A nanobody against a DegV family protein from Anaerolinea sp.

The target was a DegV family protein from Anaerolinea sp., possibly a single domain of it, with this sequence: EVVVILLSGHFSGAMLSAQQAAQQSPIPVHVYDSRAVTAGLAWQVLAAARARERGASAQEMLAAADEVRRKVRLVIALDTLEYLHRGGRIGKAAWLAGSVLRIKPLVRVNHETGIVEAYGVERTRQRVIEAMIKRFFSEVAGEGRLHVAVMHGMAEEEAQAIAAHIRQEYPDAEVYVHLTGPILGLNTGPRALALGGYRE

The binder was a 117-residue nanobody, numbered here sequentially along its chain, which began as: QVQLQESGGGLVQAGGSLRLSCAASGSILEYMVFGWYRQAPGKQRELVAVIVSDSTKQADSVKGRFTISRDNAKNTVYLQMDSLRPEDTAVYYCNAEDYLQPDDQYWGQGTQVTVSS

Folding the sequences together gives this model.
């Protein structure tokens, strides 16, 4: 049996293609929409893989992924509106982007729909990073072991500092730092930072 | 889902002042991009002022006379209009948009501003 865990179906036609391939497979293939991207997807895949290592069935692997899907949160701090503007996503905020104003977007992936959403704006990089951390931890439910990835676009020193702080606050946490590219077709630009994770 | 309601329009003499208010449903001022537009009879709607967070910009035609601001506690955006001129006569509309979804715009009903000579 094979389990296929796909990125959010809202932004990818891969779900339909995978379902068609599963119908033609000589072995059972289970196709699952993670409703997530990047670390949100990765944590679900890892939960399924760890269940498989313990001898879980395909149904048990899907249940493990689904438990993570309901818990995982992804919050993204951008250094500038500029790259969203270049991607055609700004509307009348573009009026401001041609000035000296510095707008730091905060974005999330809605864990129920898989849709990327605006989640805040801040005036300074420090404030958007603080907001990202505060909002991520306010959304992550539970008291179990923390699993979190600190993702960055060429901002490794800041990402490592965030990871270090998390490890100090949560000594038993599983913490990764990882370089990331565009998210859900967003041109996030250099110096983007994100937190993606859940608690057991 | 977002509802906007303007108030504060009316008749005023040239040189006078008015303050327009735009009450927004929910606590959305933090991340939505708000704008004031106006439309004079026979003319196209034009953007007058924009605010996001505490960053603002006004159209050149009203710079120094109009000020956009917000009050997060009241979930309200304001347009303070000073030194009003007859050419400022128009229906004024409050608008909100999500910077990730600019085609999903929310409009108020409009409020009439009439500036007499």
């Amino acid at each position: 049996e094979v389990v296929v865990i796909l990125l959010s179906g809202h932004f990818s036609g891969a779900m339909l293609s995978a379902q068609q391939a599963a119908q033609q497979s000589p072995i059972p293939v289970h196709v699952y929409d993670s409703r997530a991207v990047t670390a949100g997807l990765a944590w679900q895949v890892l939960a399924a893989a760890r269940a498989r290592e313990r001898g879980a069935s395909a149904q048990e692997m899907l249940a493990a992924a689904d438990e993570v899907r309901r818990k995982v949160r992804l919050v993204i701090a951008l250094d500038t509106l500029e790259y969203l503007h270049r991607g055609g996503r700004i509307g009348k905020a573009a009026w401001l982007a041609g000035s000296v104003l510095r707008i730091k977007p905060l974005v999330r992936v809605n864990h129920e729909t898989g849709i990327v959403e605006a989640y805040g704006v801040e005036r300074t990089r420090q404030r958007v990073i603080e907001a990202m951390i505060k909002r991520f931890f306010s959304e992550v439910a539970g008291e179990g072991r923390l699993h979190v990835a600190v993702m960055h676009g060429m901002a490794e020193e800041e990402a490592q500092a965030i990871a270090a702080h998390i490890r100090q606050e949560y000594p038993d946490a599983e913490v990764y730092v990882h370089l990331t590219g565009p998210i859900l077709g967003l041109n996030t630009g250099p110096r983007a930072l994100a937190l993606g994770g859940y608690r057991e | 889902q977002v509802q906007l309601q303007e108030s504060g329009g009316g008749l005023v003499q040239a040189g006078g002042s008015l303050r327009l208010s735009c009450a927004a449903s929910g606590s959305i001022l933090e991340y939505m991009v708000f704008g004031w537009y106006r439309q004079a009879p026979g003319k196209q709607r034009e953007l007058v002022a924009v605010i996001v967070s505490d960053s603002t910009k006004q159209a050149d035609s009203v710079k120094g006379r109009f000020t956009i601001s917000r009050d997060n506690a009241k979930n309200t955006v304001y347009l303070q209009m000073d030194s009003l001129r007859p050419e400022d006569t128009a229906v004024y509309y409050c608008n909100a948009e999500d910077y990730l979804q600019p085609d999903d715009q929310y409009w108020g009903q409009g409020t009439q501003v009439t500036v007499s000579s």

The site on the target combined a helix bearing Lys92, Trp95 and Leu96 with strands carrying Pro105, Val107 and Val116 through Glu122, alongside Leu81 and Leu84. The nanobody's CDR2 and framework lay against the helix, while CDR1 and CDR3 reached both helix and strands. All structures and outcomes were computed, and none was confirmed by experiment.

The first variant was Y31N+F34L+S55Y+Y99F. Binder Tyr31 had rested on target residues 118 to 120, and binder Tyr99 had sat among nonpolar side chains, hydrogen bonding to the target backbone at Leu106 and Gly120. The other two positions had only grazed the helix. The variant ranked worse and could not be placed reliably. Lost aromatic packing or hydrogen bonds may have contributed, but the four changes could not be separated.

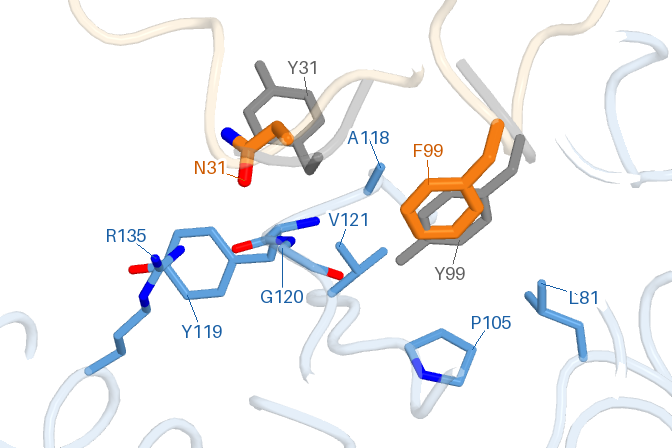
Y99F and Y31N near target Leu81, Pro105 and Tyr119, with old side chains gray, new ones orange and target residues blue. Each close-up shows one of several predicted models, with close polar atoms joined by dashes; only those that persist from model to model count as bonds in the text.

In V52L+D103E, binder Val52 had touched target Leu96, Ile103 and Val121, whereas binder Asp103 had no lasting partner. Predicted affinity increased, and both changes were carried forward. Leu52 met the same residues, binder Ser55 settled against target Leu96, and Glu103 stayed free. The larger leucine plausibly filled this nonpolar patch more fully, though it was not tested alone.

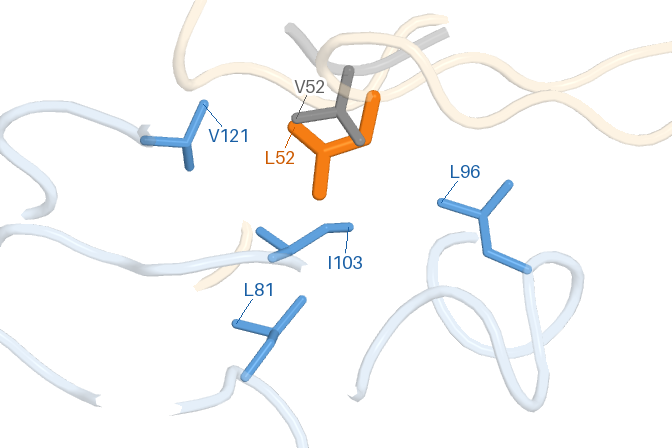
V52L with target Leu96, Ile103 and Val121.

D54Y+E97D replaced binder Asp54, which brushed target Arg123, and binder Glu97, which held target Lys92 by both a salt bridge and a hydrogen bond to its backbone. The pair ranked far worse than the best design so far. No dependable binding mode emerged. Aspartate keeps the charge but is one carbon shorter, and may have been unable to reach both parts of the lysine.

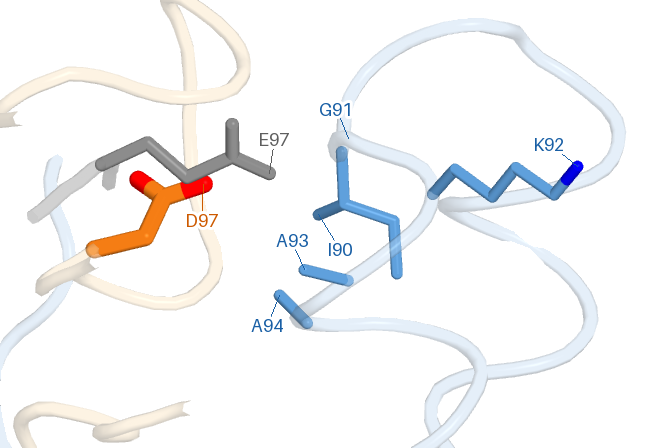
E97D beside target Gly91, Lys92 and Ala93.

Next came G35N+A59V+L100V+P102L. Binder Gly35 had skimmed target Lys92, binder Ala59 had met target Trp95, and the binder's Leu100 and Pro102 had covered target Leu84, Val107 and residues 116 to 118 and 89 to 91. The set was predicted to destabilize the complex greatly. Val100 no longer reached target Leu84 or Val107, Leu102 only grazed target Arg89, and Asn35 and Val59 had no stable partners. Thinner packing across several positions probably accounted for the loss.

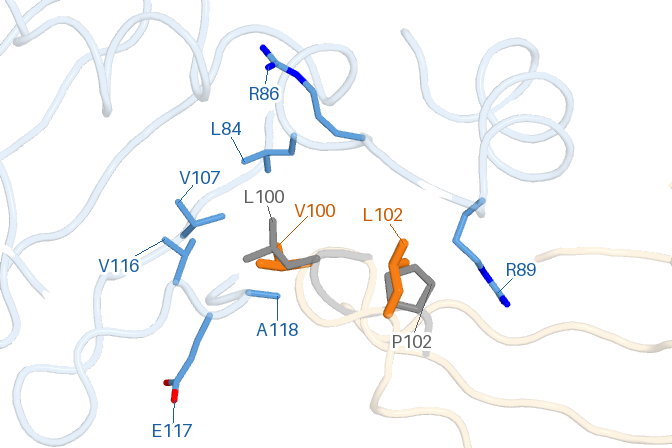
L100V and P102L with target Leu84, Arg89, Val107 and Val116.

N95S+E97M altered the binder's two polar partners of target Lys92, the hydrogen-bonding Asn95 and the salt-bridging Glu97. Predicted affinity decreased. The nanobody shifted, leaving Ser95 without a partner and Met97 against target Ala94, while binder Val33 and Leu47 also left the lysine. This suggested that the polar pair helped to hold the binder in register.

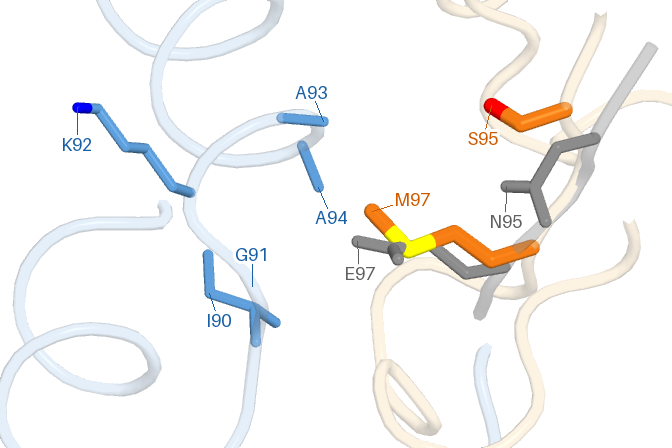
E97M and N95S near target Lys92 and Ala94.

S55I+T56Y concerned binder Ser55, which lay against target Leu96, and its neighbour Thr56, which hardly reached it. The ranking was essentially unchanged, and neither change was kept. Ile55 added contacts with target Ser99, Ile103 and Arg123, while Tyr56 remained marginal. The contacts did not explain why the extra packing brought no gain.

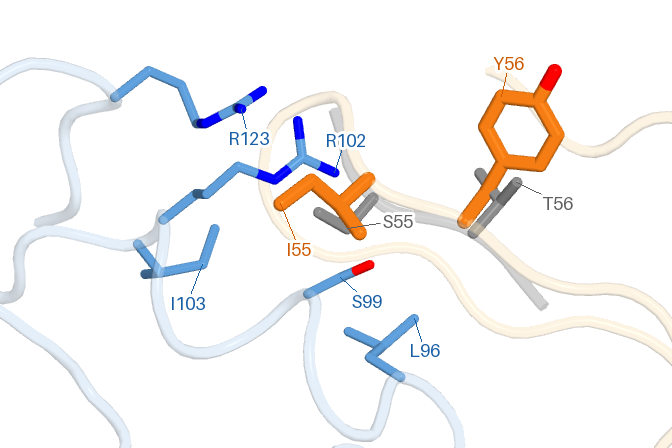
S55I and T56Y with target Leu96, Ser99, Ile103 and Arg123.

E30D shortened binder Glu30, which sat near the like charge of target Glu122. It was expected neither to help nor to hurt, and was set aside. Asp30 made only glancing contact with target Val121, so any repulsion it relieved was probably minor.

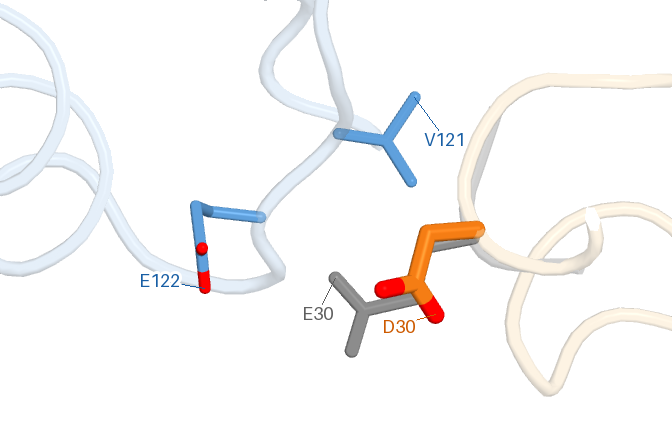
E30D beside target Val121 and Glu122.

Y31R+E97D+Y99S+L100T changed the binder's salt bridge partner for target Lys92 together with Tyr31, Tyr99 and Leu100, the binder residues covering the strands around target Ala118. Predicted affinity fell sharply, and the binder's position became uncertain. Polar replacements for the packing residues, combined with a shorter acid, likely weakened both halves of the modelled interface.

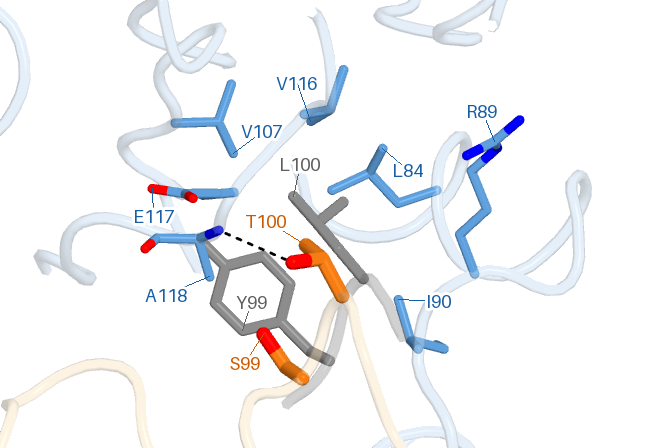
Y99S and L100T with target Leu84, Val107 and Ala118.

Before V33I+S55D+D98N+L100S, binder Val33 and Ser55 had contacted the target helix at Lys92, Ala93 and Leu96. Binder Asp98 had brushed target Ala118, and binder Leu100 had spanned the adjoining nonpolar patch. This variant ranked worse. Ser100 hydrogen bonded to the target's Ala118 backbone but gave up Leu84, Val107 and Val116. Binder Ile33 lacked the valine's backbone hydrogen bond to target Lys92, and Asp55 moved to target Leu101. The new polar bond apparently could not repay these losses.

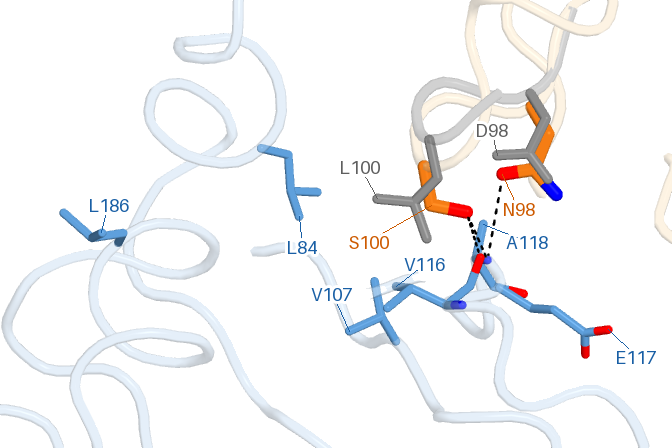
L100S and D98N near target Leu84, Val107, Val116 and Ala118.

L52G+D54E exchanged the binder leucine lying on target Leu96, Ile103 and Val121, and lengthened the acid near target Arg123. It was expected to hurt badly. The binder found no well-defined placement, perhaps because glycine left the nonpolar patch uncovered and made CDR2 more flexible.

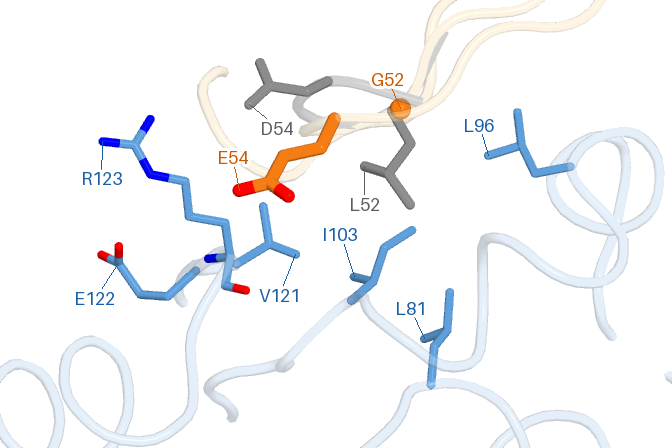
L52G and D54E laid onto the earlier design's pose, with target Leu96, Ile103, Val121 and Arg123.

D98N alone neutralized binder Asp98, at the fringe of target Ala118. Predicted affinity stayed about level, and the change was not retained. Asn98 was equally peripheral, implying that this charge mattered little.

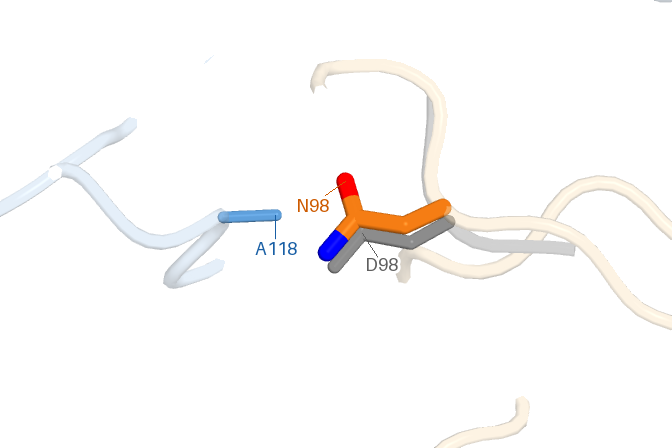
D98N beside target Ala118.

V50Y put an aromatic ring in place of binder Val50, which nestled among target Lys92, Trp95 and Leu96. This single change was predicted to destabilize the complex severely. No reliable arrangement was found, most likely because tyrosine was too large for the space against the helix.

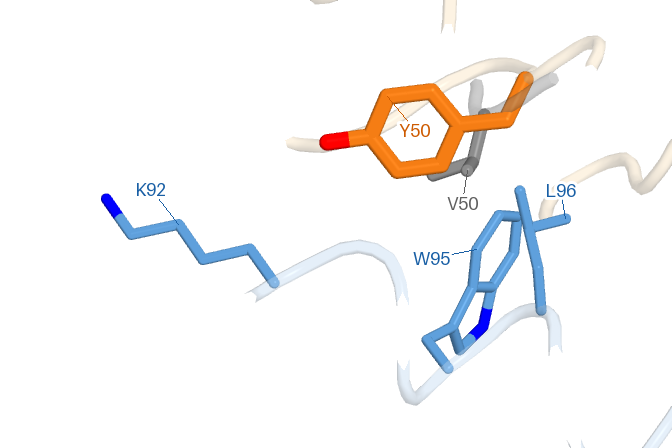
V50Y with target Lys92, Trp95 and Leu96.

E30D+S55A+D98N+Y99F revisited the binder's acids near target Glu122 and Ala118, its serine on target Leu96, and its tyrosine bonded to the strand backbone. The combination ranked better and became the best design so far. Phe99 lost the hydrogen bonds and target Leu84 but kept target Leu81, Pro105, Val107, Ala118 and Val121. Ala55 met target Ile103, while Asp30 and Asn98 stayed marginal. Since those two had been neutral singly, the gain may have come from Ala55, Phe99 or the combination. The tyrosine hydroxyl was evidently dispensable here.

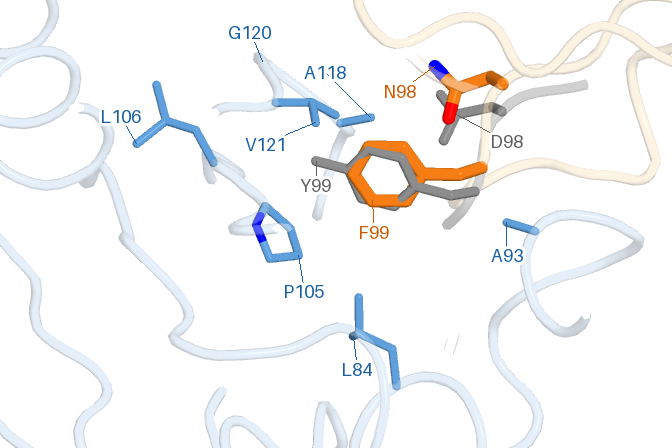
Y99F and D98N near target Pro105, Leu106, Ala118 and Gly120.

On this new background, K57Y+E97D changed binder Lys57, which lay along target Trp95, and the glutamate paired with target Lys92. A large decrease in predicted affinity followed, with no trustworthy pose. All three variants containing Asp97 had now fared much worse, which pointed to its short reach, although it always had companions.

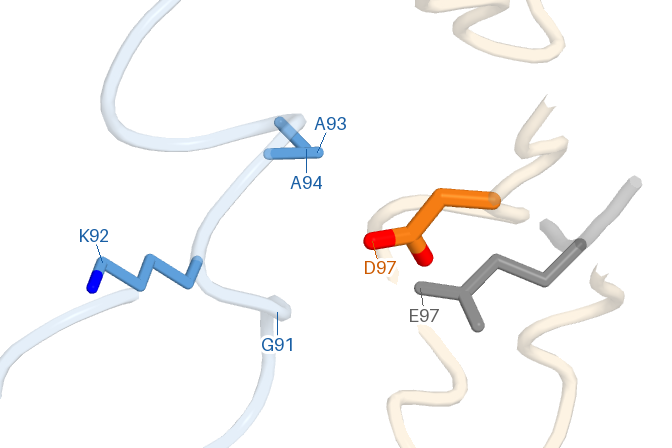
E97D with target Gly91, Lys92, Ala93 and Ala94.

Y31K+T56E+F99V+P102L replaced the binder's two rings on the target strands, its proline on target Ile90 and Gly91, and a threonine skimming target Leu96 and Leu101. It ranked far below the best design so far. The complex could not be modelled with confidence, possibly because neither lysine nor valine supplied the broad surface of a ring.

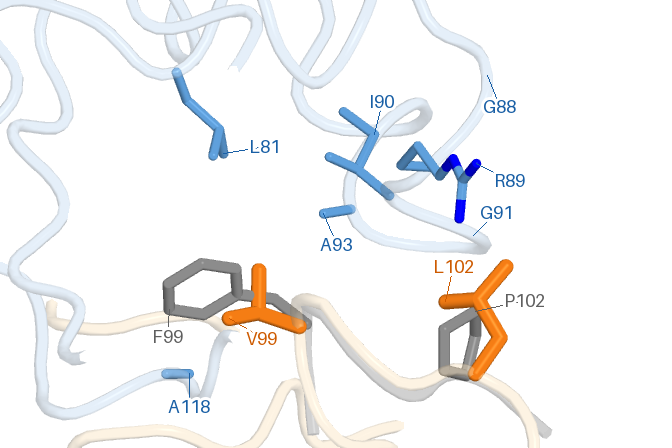
F99V and P102L near target Leu81, Ile90, Gly91 and Ala118.

L29P changed a binder CDR1 leucine that had no persistent contact with the target. It was predicted to stabilize the complex and was kept. Pro29 also stayed clear of the target, although binder Ser53 gained contact with target Arg123. Direct contacts did not explain the gain, but proline may have restrained the loop in a suitable shape.

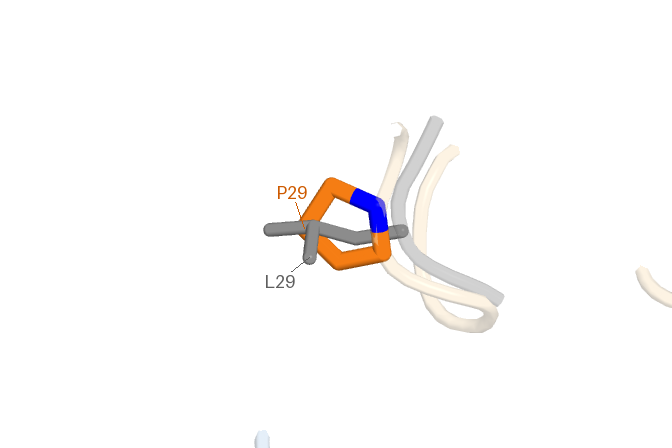
L29P, with no target residue near enough to be drawn.

F99P put proline in place of the binder ring that lay among target Leu81, Pro105, Ala118 and Val121. Predicted affinity dropped steeply. Pro99 made a backbone hydrogen bond to target His85 but none of the ring's contacts, and binder Leu100 lost target Val116. The change probably both emptied the pocket and distorted CDR3.

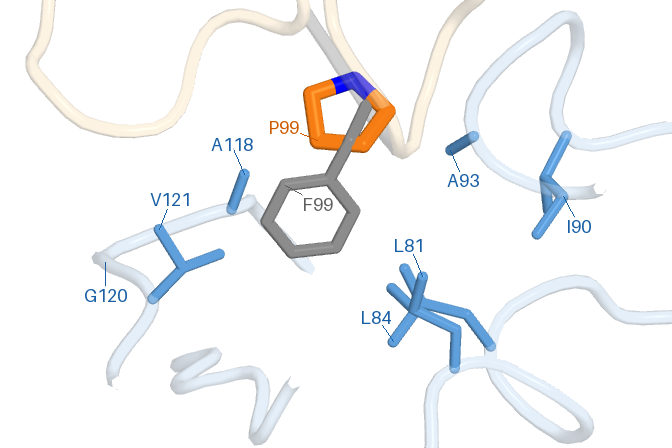
F99P with target Leu81, Ala118 and Val121.

In D30E+A55G, binder Asp30 had rested on target Gly120 near Glu122, and binder Ala55 on target Ile103. The pair ranked far worse. Both new residues made only faint contact, and the nanobody shifted, drawing its Val33, Tyr37 and Leu47 off target Lys92. Because the two acids had earlier been interchangeable, loosening of CDR2 by glycine seemed the likelier cause, though it was not isolated.

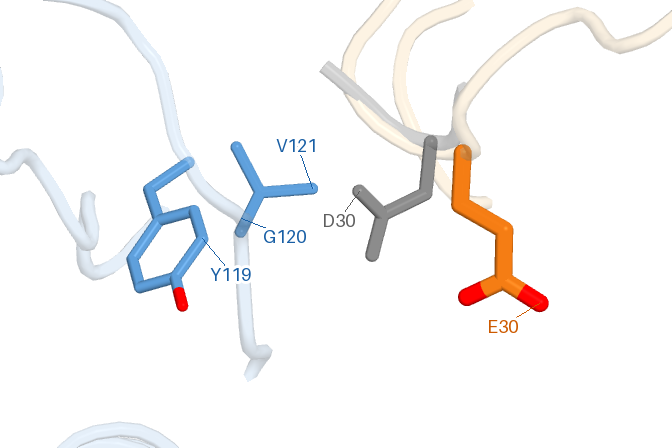
D30E beside target Tyr119, Gly120 and Val121.

The best design overall carried L29P+E30D+V52L+S55A+D98N+Y99F+D103E. It ranked far better than the start, and its interface was predicted with moderate confidence. Its sequence was: QVQLQESGGGLVQAGGSLRLSCAASGSIPDYMVFGWYRQAPGKQRELVAVILSDATKQADSVKGRFTISRDNAKNTVYLQMDSLRPEDTAVYYCNAENFLQPEDQYWGQGTQVTVSS

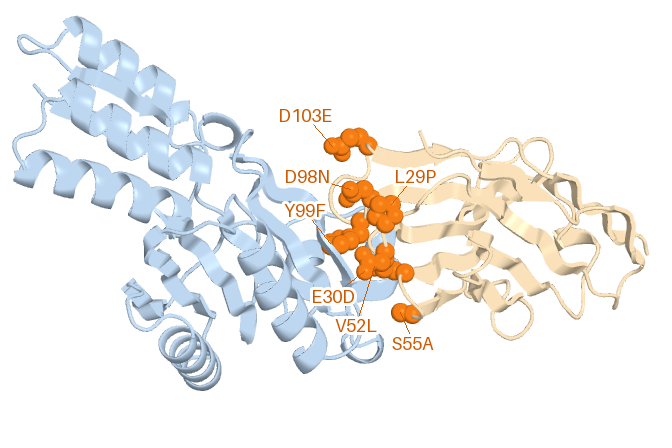
The final complex, with the target pale blue, the binder pale orange and side chains that differ from the start as orange spheres.

Taken together, the predictions favored a binder that held target Lys92 with Glu97 and Asn95 and covered the nonpolar surfaces on either side. Toward the strands, they favored an aromatic ring at binder position 99, with no need for a hydroxyl, and leucine at 100, supported by Tyr31 and Pro102. Toward the helix, they favored a compact valine at binder position 50 and leucine at 52, with alanine at 55 and, away from the interface, proline at 29. Tyrosine at 50 and proline at 99 were each strongly disfavored on their own. On the less direct evidence of combined changes, the predictions also argued against shortening or neutralizing binder Glu97, placing smaller or polar residues at 100, and introducing glycine at 52 or 55.